The target was a gamma-butyrobetaine hydroxylase-like N-terminal domain-containing protein from Planctomycetota.

Target sequence: MKTPANIRVHKDDGILELVWADDDVSQIPFRAIRQDCRCAACVDEFTGRQVLDKESVPETIAPEDVSLTGNYALKIRWSDSHDSGLFTWDHLRSIADRLGESASAT

Starting nanobody (VHH) binder, numbered sequentially along the chain: QVQLQESGGGLVQAGGSLRLSCAVSGITASKVPNYWYRQAPGKQRELVAIIFRDGNTLYADSAKGRFTISRDNTKNTVYLQMDNLKPEDTAVYYCNARRGYDEYWGQGTQVTVSS

Folding the sequences together gives this model.
């Protein structure tokens, strides 16, 4: 997945906005991103089950720090002190697709 | 024809600073995301910083707090200000721009940080 053409953190609205190379726009609630974290603290490496209690994620969750890792992912440190979250561009696109009416997964 | 030309590399002592420039022609730099990459000998090329169309920026952890990507739209030029340089920052630095699915690279500029 190519790096998006634009990315904006809308802290007031609680959303991450991405404009993809094909000009599609995704707006993803921060909470939806945090709830879908795939790190070893959130997903059991042996069973593949999500161990994160999604309801424990605050409504007010927000990124405190965002950085690049590798060539294809964001590293996000969250306001709940969770800092092991890596989110590839493909992963972010899949979250957006599951939330939107334009995605066949819904 | 799109061309990207890096300049400003050189030899610097640890703790020093350099400013790299990427002169962009053939496209408007402010209408596309712009990137700085680096590649040390024997290592994979790694992404260091992005400046997006709206001016938002992202950095790799290794660069955060020390490097600043910026763009001067009147000069169609992208910069990388590198402060508090360390020997591990030694690499060839490349600027890159992407327009849709097209990708454009400069030829690179050597940065060498001595201890």
């Amino acid at each position: 997945m190519k790096t998006p053409a634009n990315i904006r953190v809308h802290k007031d609205d609680g959303i991450l906005e991405l404009v993809w190379a094909d000009d599609d726009v995704s707006q993803i609630p921060f909470r939806a991103i945090r709830q879908d974290c795939r790190c070893a603290a959130c997903v059991d490496e042996f069973t593949g089950r999500q161990v994160l209690d999604k309801e424990s994620v605050p409504e007010t969750i927000a990124p405190e720090d965002v950085s690049l890792t590798g060539n294809y992912a964001l590293k996000i440190r969250w306001s709940d002190s969770h800092d092991s979250g890596l989110f590839t561009w493909d992963h972010l696109r899949s979250i957006a697709d599951r939330l939107g009416e334009s995605a066949s997964a819904t | 024809q799109v061309q990207l030309q890096e300049s400003g590399g050189g030899l610097v002592q640890a703790g020093g600073s350099l400013r790299l420039s990427c002169a962009v022609s053939g496209i408007t730099a402010s209408k596309v995301p712009n990137y700085w990459y680096r590649q040390a000998p024997g290592k994979q090329r790694e992404l260091v910083a992005i400046i997006f169309r709206d001016g938002n920026t992202l950095y790799a952890d290794s660069a955060k707090g020390r490097f600043t990507i910026s763009r001067d739209n009147t000069k169609n030029t992208v910069y990388l200000q590198m402060d508090n340089l360390k020997p591990e920052d030694t690499a060839v630095y490349y600027c890159n721009a992407r327009r849709g699915y097209d990708e454009y690279w400069g030829q690179g500029t050597q940065v060498t940080v001595s201890s």

All structures and outcomes here were computed predictions, untested by experiment.

## Step 1: p.Phe52Leu

With p.Phe52Leu in CDR2, binding was predicted to be poorer. Phe52 had rested against target Asn6 and Ile7, whereas the leucine variant could not be placed reliably. A smaller, branched side chain probably could not replace the flat ring, and the starting sequence remained the working design.

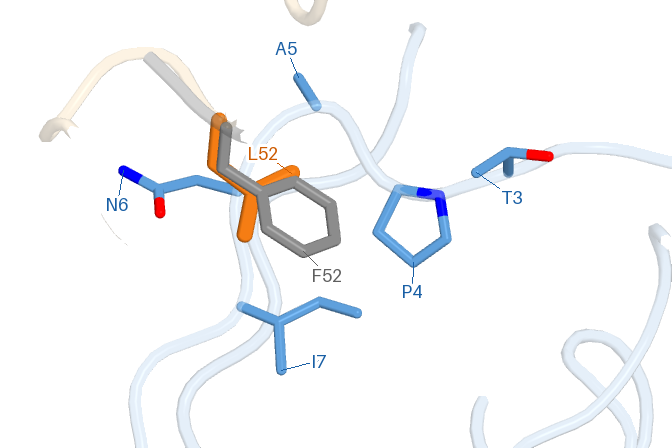
The p.Phe52Leu site, with the old side chain in gray, the new one in orange and target Thr3 to Ile7 in blue. Each close-up shows one of several predicted models, with close polar atoms joined by dashes; the text follows the consensus of the predictions, so the two can differ.

## Step 2: p.Asp102Trp

The p.Asp102Trp mutation in CDR3 seemed to hurt predicted binding and was dropped. Asp102 had made no consistent target contact, yet tryptophan left the binding arrangement uncertain. The contacts did not explain why.

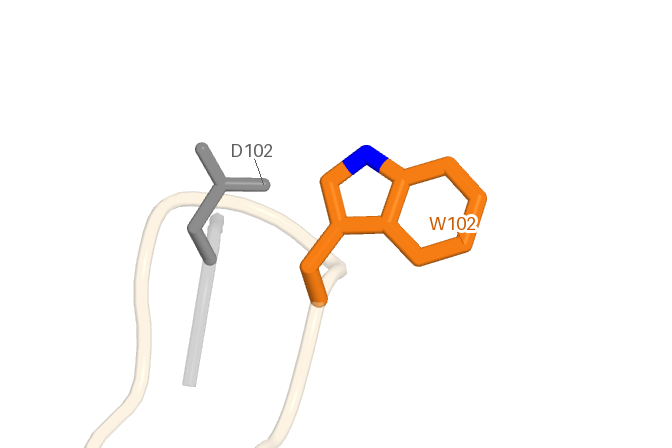
The p.Asp102Trp site, with no target residue near enough to draw.

## Step 3: p.Tyr101Asp

For p.Tyr101Asp in CDR3, the computed verdict was beneficial. Tyrosine had lain against target Lys2, which aspartate only grazed, while binder Leu58 gained contact with target Ile7. A negative charge may have suited the nearby lysine better than a ring did. The mutation entered the working design.

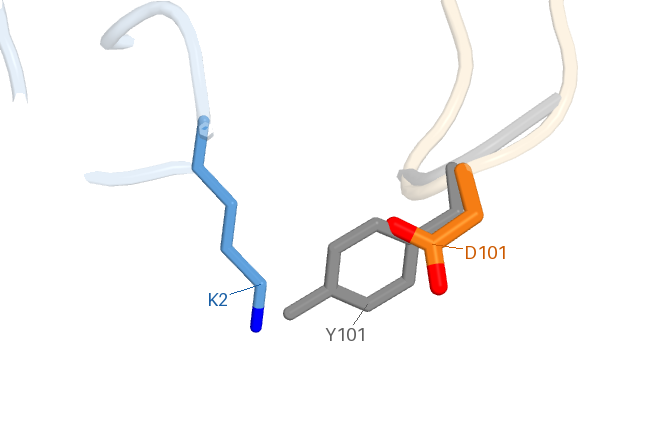
The p.Tyr101Asp site beside target Lys2, with the old binder overlaid on the new pose.

## Step 4: p.Tyr59Phe

With p.Tyr59Phe in CDR2, binding was expected to be comparable. Both residues formed a backbone-to-backbone hydrogen bond with target Leu68, which needed no side-chain hydroxyl. Binder Leu58 lost contact with target Ile7, and Tyr59 was retained.

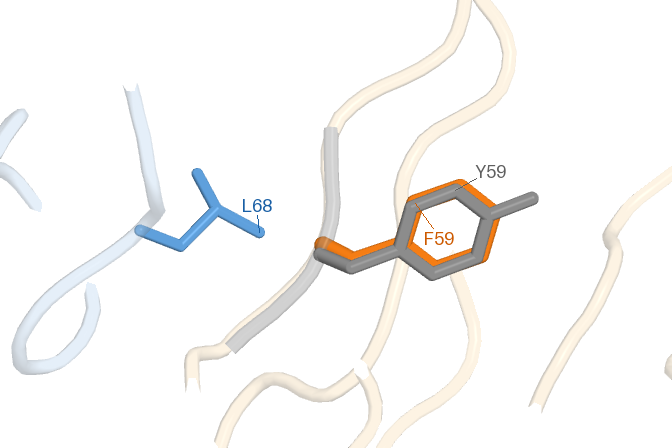
The p.Tyr59Phe site beside target Leu68.

## Step 5: p.Phe52Tyr

The p.Phe52Tyr mutation appeared to weaken modelled binding. In the working design, Phe52 lay along target Pro4, Ala5, Asn6 and Ile7, but tyrosine yielded no dependable complex. Since leucine had also done worse, the site probably favored a ring without the added length and polarity of a hydroxyl. Phe52 stayed.

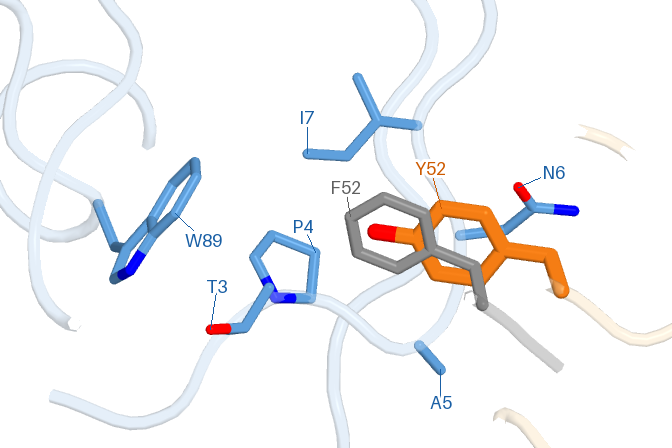
The p.Phe52Tyr site with target Thr3 to Ile7 and Trp89.

## Step 6: p.Lys31Asp and p.Asp54Asn

The pairing of p.Lys31Asp in CDR1 with p.Asp54Asn in CDR2 was predicted to be beneficial. Neither residue at position 31 engaged the target consistently. Asn54 kept aspartate's packing and backbone hydrogen bond with target Asn6, and added a hydrogen bond to the backbone of target Ile7.

An amide can donate a hydrogen bond where a carboxylate cannot, which offered a plausible explanation, although neither mutation was tested alone. Both were carried forward.

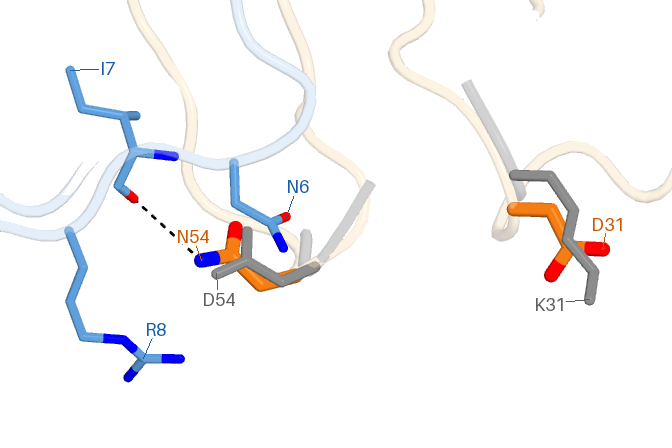
The p.Asp54Asn and p.Lys31Asp mutations, with target Asn6, Ile7 and Arg8.

## Step 7: p.Tyr59Phe

When p.Tyr59Phe was made in the updated working design, predicted binding was again comparable. The main-chain bond to target Leu68 persisted, and the mutation was not adopted.

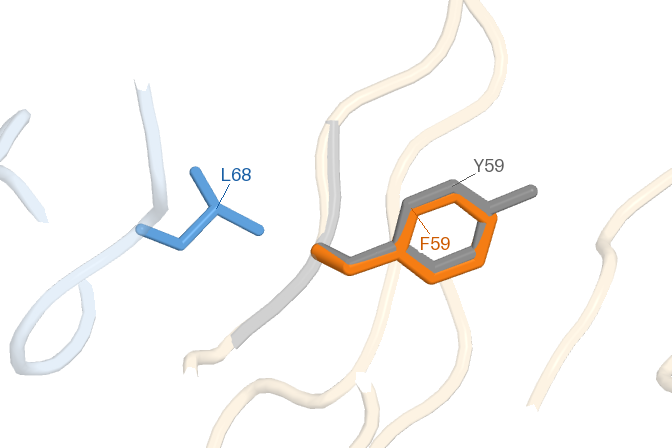
The p.Tyr59Phe mutation next to target Leu68.

## Step 8: p.Ile50Gln

The p.Ile50Gln mutation in CDR2 seemed to hurt predicted binding severely. Ile50 had made a hydrophobic contact with target Leu68, and the glutamine variant had no convincing placement. Burying a polar amide against leucine would probably cost hydrogen bonds to water without replacing them. Ile50 was kept.

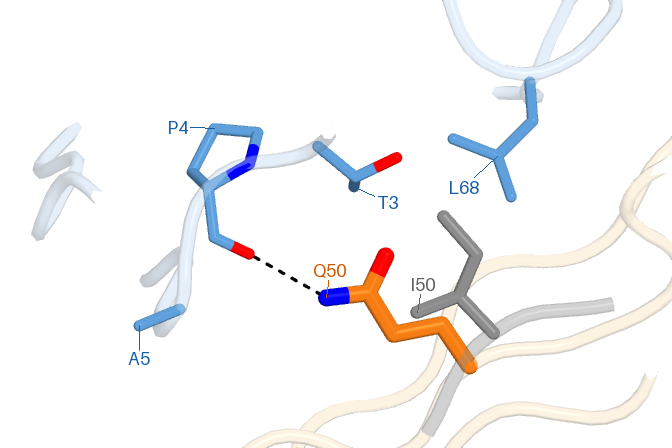
The p.Ile50Gln site with target Thr3, Pro4, Ala5 and Leu68.

## Step 9: p.Asn54Val

For p.Asn54Val, the computed verdict was strongly detrimental. Valine leaned on target Arg8 in place of asparagine's hydrogen bonds to target Asn6 and Ile7. Nearby, binder Phe52 lost target Pro4, and binder Arg53 lost both its packing and its backbone bond with target Ala5. The branched, nonpolar residue apparently disturbed the fit of the surrounding loop, and it was rejected.

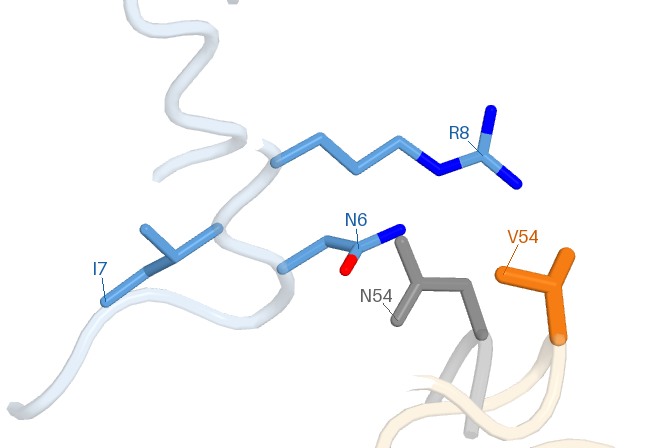
The p.Asn54Val site with target Asn6, Ile7 and Arg8.

## Step 10: p.Gly100Tyr

With p.Gly100Tyr in CDR3, binding was expected to be similar. Glycine had only brushed target Lys2, whereas tyrosine reached target Ala21 and Asp22. The backbone of binder Arg45 also gained a hydrogen bond to target Asn71. The extra contacts brought no clear advantage, so Gly100 remained.

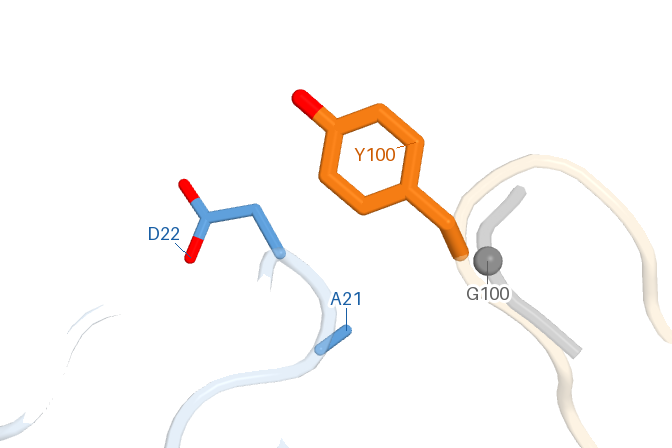
The p.Gly100Tyr site beside target Ala21 and Asp22.

## Step 11: p.Pro33Ala

The p.Pro33Ala mutation in CDR1 seemed to do little to predicted binding. Both residues touched target Ala5, but other contacts shifted. Binder Tyr35 traded packing against target Thr3 for a hydrogen bond to the target's Pro4 backbone, and binder Leu47 moved its backbone bond from target Asn71 to Gly70. Binder Ile50 reached target Trp89, while binder Asp101 lost a salt bridge it had by then formed with target Lys2. Gains and losses may have cancelled, and Pro33 stayed.

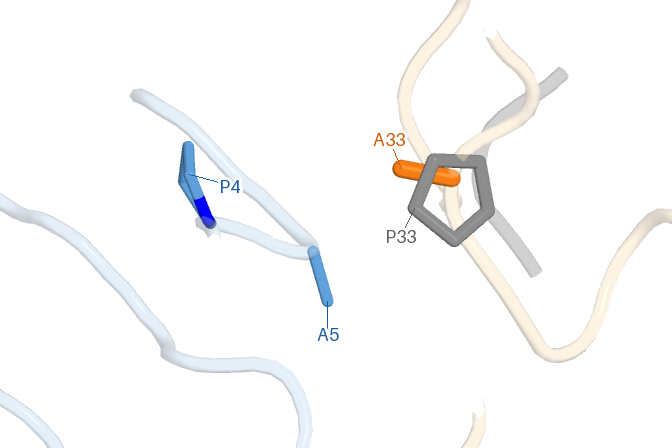
The p.Pro33Ala site beside target Pro4 and Ala5.

## Step 12: p.Thr28Ala

The p.Thr28Ala mutation in CDR1 was predicted to be inconsequential. In keeping with that, neither residue made lasting contact with the target. The working design was unchanged.

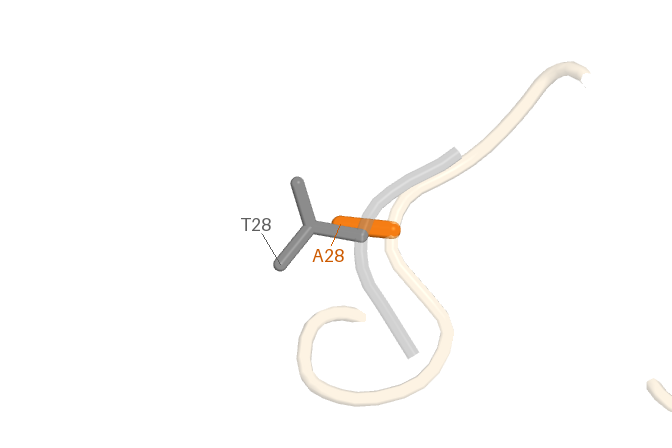
The p.Thr28Ala site, with no target residue close enough to show.

## Step 13: p.Phe52Asp and p.Asn54Asp

With p.Phe52Asp and p.Asn54Asp together, binding was predicted to be far poorer. Phe52 had spanned target Thr3 to Ile7, whereas Asp52 touched and hydrogen-bonded only to target Asn6. Asp54 formed a salt bridge with target Arg8 instead of bonding to target Asn6 and Ile7.

Binder Arg53 and Asn56 also lost their bonds to the target backbone at Ala5 and Ile7, respectively. The new contacts probably could not repay the lost ring packing and hydrogen bonds, though each mutation's share was unresolved. Both were discarded.

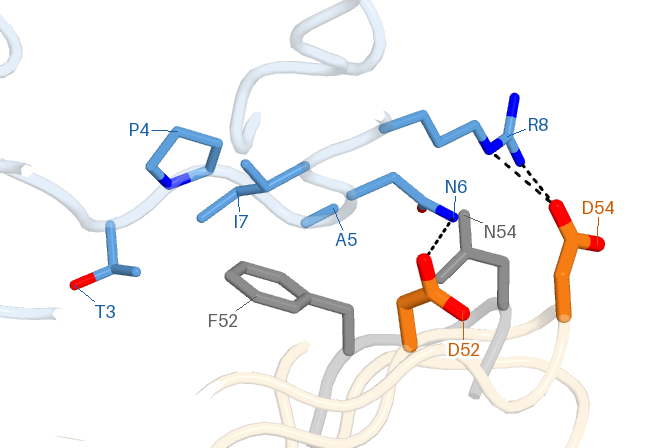
The p.Phe52Asp and p.Asn54Asp sites along target Thr3 to Arg8.

## Step 14: p.Arg53Lys and p.Leu58Phe

The CDR2 pair p.Arg53Lys and p.Leu58Phe appeared to harm modelled binding greatly. Arg53 had held target Ala5 and Asn6 through its backbone and formed a salt bridge with target Asp23, while Leu58 had nestled against target Val66 and Leu68. No reliable complex emerged for the variant. The ring may have crowded that patch, or the shorter lysine may have lacked reach; this step could not separate the two. Neither was kept.

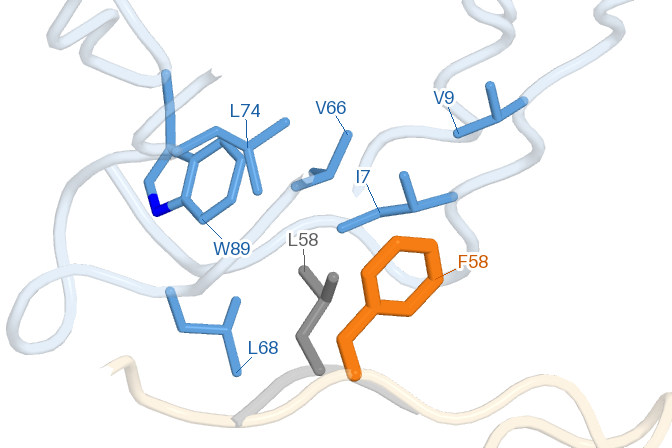
The p.Leu58Phe site among target Ile7, Val9, Val66, Leu68, Leu74 and Trp89.

## Step 15: p.Pro33Met and p.Tyr59Val

For p.Pro33Met with p.Tyr59Val, the computed verdict was strongly detrimental. Met33 still touched target Ala5, Val59 kept the backbone bond to target Leu68, and binder Arg45 and Asp61 even gained backbone hydrogen bonds. The contacts therefore left the decline unexplained, and the pair was dropped.

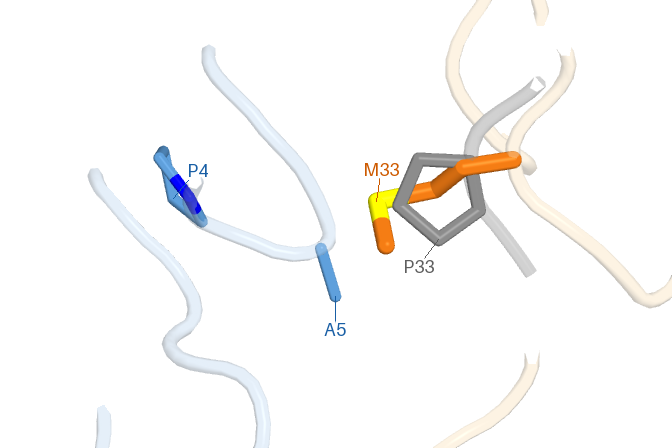
The p.Pro33Met site beside target Pro4 and Ala5.

## Step 16: p.Tyr35His

With p.Tyr35His in CDR1, binding was expected to be better. Tyrosine had simply rested against target Thr3, whereas histidine also hydrogen-bonded to it. Binder Pro33 and Ile50 gained contact with the same threonine, suggesting that the smaller polar ring let it settle more closely. His35 joined the working design.

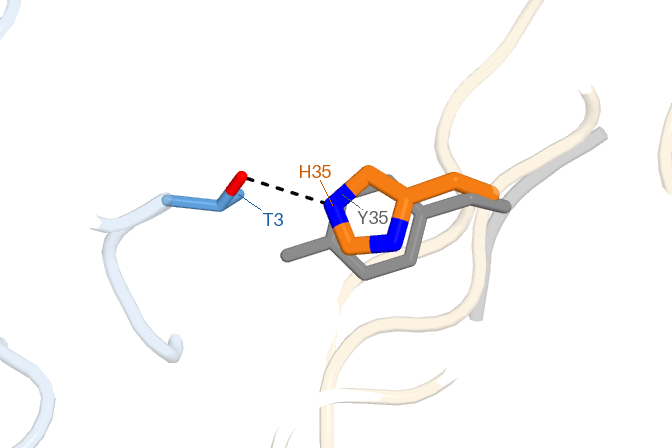
The p.Tyr35His site beside target Thr3.

## Step 17: p.Tyr59Phe

Tried alongside His35, p.Tyr59Phe seemed to leave predicted binding about the same. The backbone bond to target Leu68 survived once more, suggesting that the hydroxyl was dispensable. Tyr59 remained.

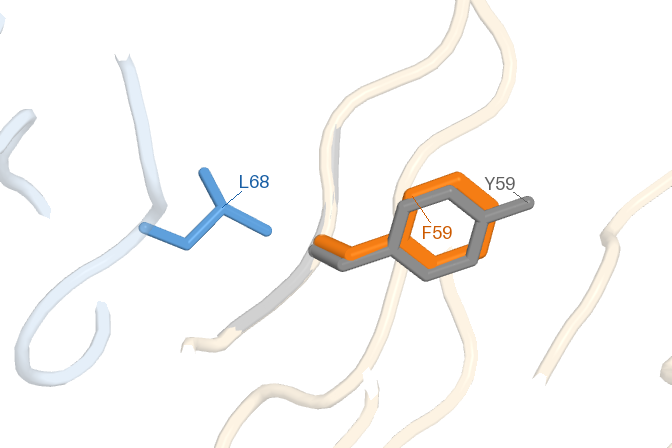
The p.Tyr59Phe mutation with target Leu68.

## Step 18: p.Arg98Leu

For p.Arg98Leu in CDR3, the computed verdict was beneficial. Arginine had lain against target Lys2, while leucine touched both that residue and target Thr3. Target Lys2 also gained a hydrogen bond with the backbone of binder Asp101, plus packing and a salt bridge with binder Glu103. Removing a positive charge probably eased repulsion and let the lysine approach the acidic loop. The mutation was carried forward.

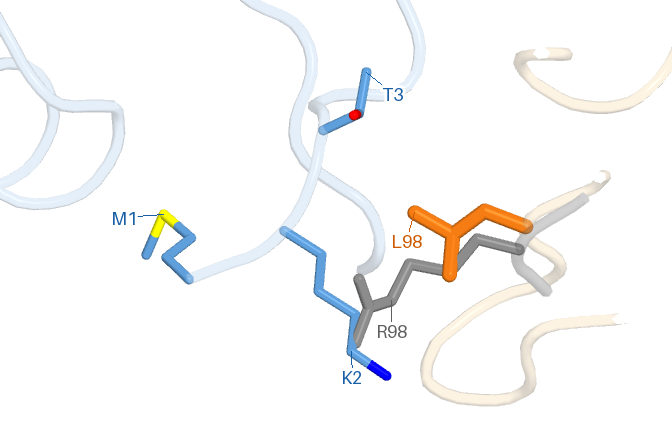
The p.Arg98Leu site with target Met1, Lys2 and Thr3.

## Step 19: p.Arg53Lys and p.Leu58Ile

With p.Arg53Lys and p.Leu58Ile, binding was predicted to be comparable. Lys53 preserved the contacts with target Ala5 and Asn6 but lost the salt bridge to target Asp23. Ile58 kept leucine's contacts with target Ile7, Val66 and Leu68, and added target Ser67 and Leu74.

Lysine's tolerance here pointed to Phe58 as the likelier problem in step 14, although isoleucine could have masked a cost. The pair was not adopted.

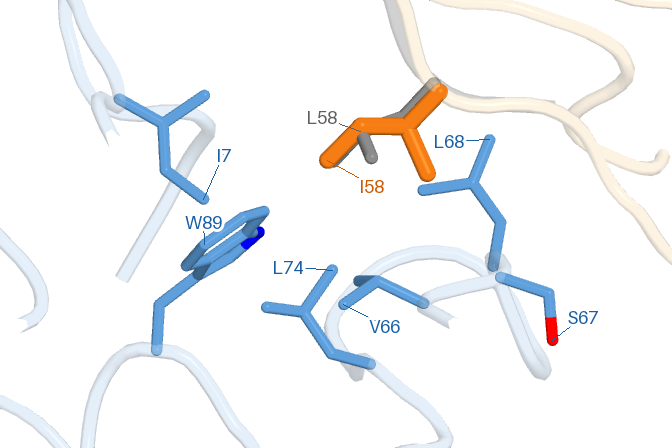
The p.Leu58Ile site among target Ile7, Val66, Ser67, Leu68, Leu74 and Trp89.

## The resulting design and its interface

The best design carried p.Lys31Asp, p.Tyr35His, p.Asp54Asn, p.Arg98Leu and p.Tyr101Asp. It was predicted to be far better than the starting nanobody, with a confidently modelled interface.

Final sequence: QVQLQESGGGLVQAGGSLRLSCAVSGITASDVPNHWYRQAPGKQRELVAIIFRNGNTLYADSAKGRFTISRDNTKNTVYLQMDNLKPEDTAVYYCNALRGDDEYWGQGTQVTVSS

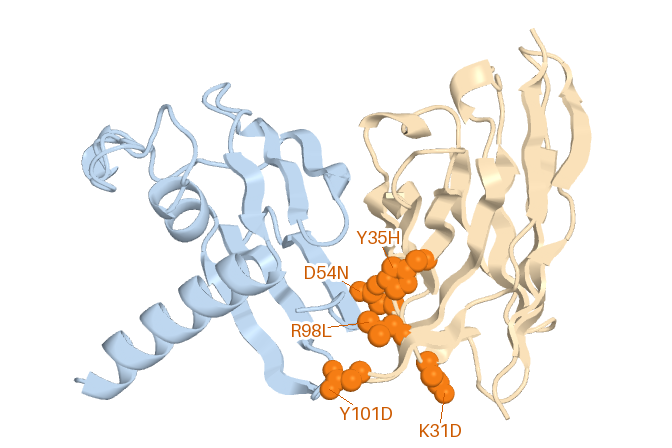
The whole final complex, with the target in pale blue, the binder in pale orange and side chains that differ from the start as orange spheres.

The predictions favored a binder whose CDR2 fitted closely against the target strands at Ala5 to Ile7 and Val66 to Leu68. That meant phenylalanine at binder position 52, hydrophobic isoleucine at 50, leucine or isoleucine at 58, and asparagine at 54 to bond with the target backbone. Binder Asn56 and the backbones of Arg53 and Tyr59 supplied further hydrogen bonds. Framework Asp61 and Lys64, never varied, formed salt bridges with target Lys75 and Asp65, respectively.

Around target Lys2 and Thr3, the predictions favored a compact hydrogen-bonding ring at binder position 35, an uncharged aliphatic side chain at 98 and an acidic one at 101, with binder Glu103 supplying the salt bridge. They disfavored leucine or tyrosine at 52, glutamine at 50, valine at 54 and tryptophan at 102. Paired mutations also cast doubt on aspartate at 52, a bulky ring at 58, and Met33 combined with Val59. Extra contacts alone did not ensure better predicted binding; the gains came where charge and hydrogen bonding appeared to suit the target better while the hydrophobic contacts stayed intact.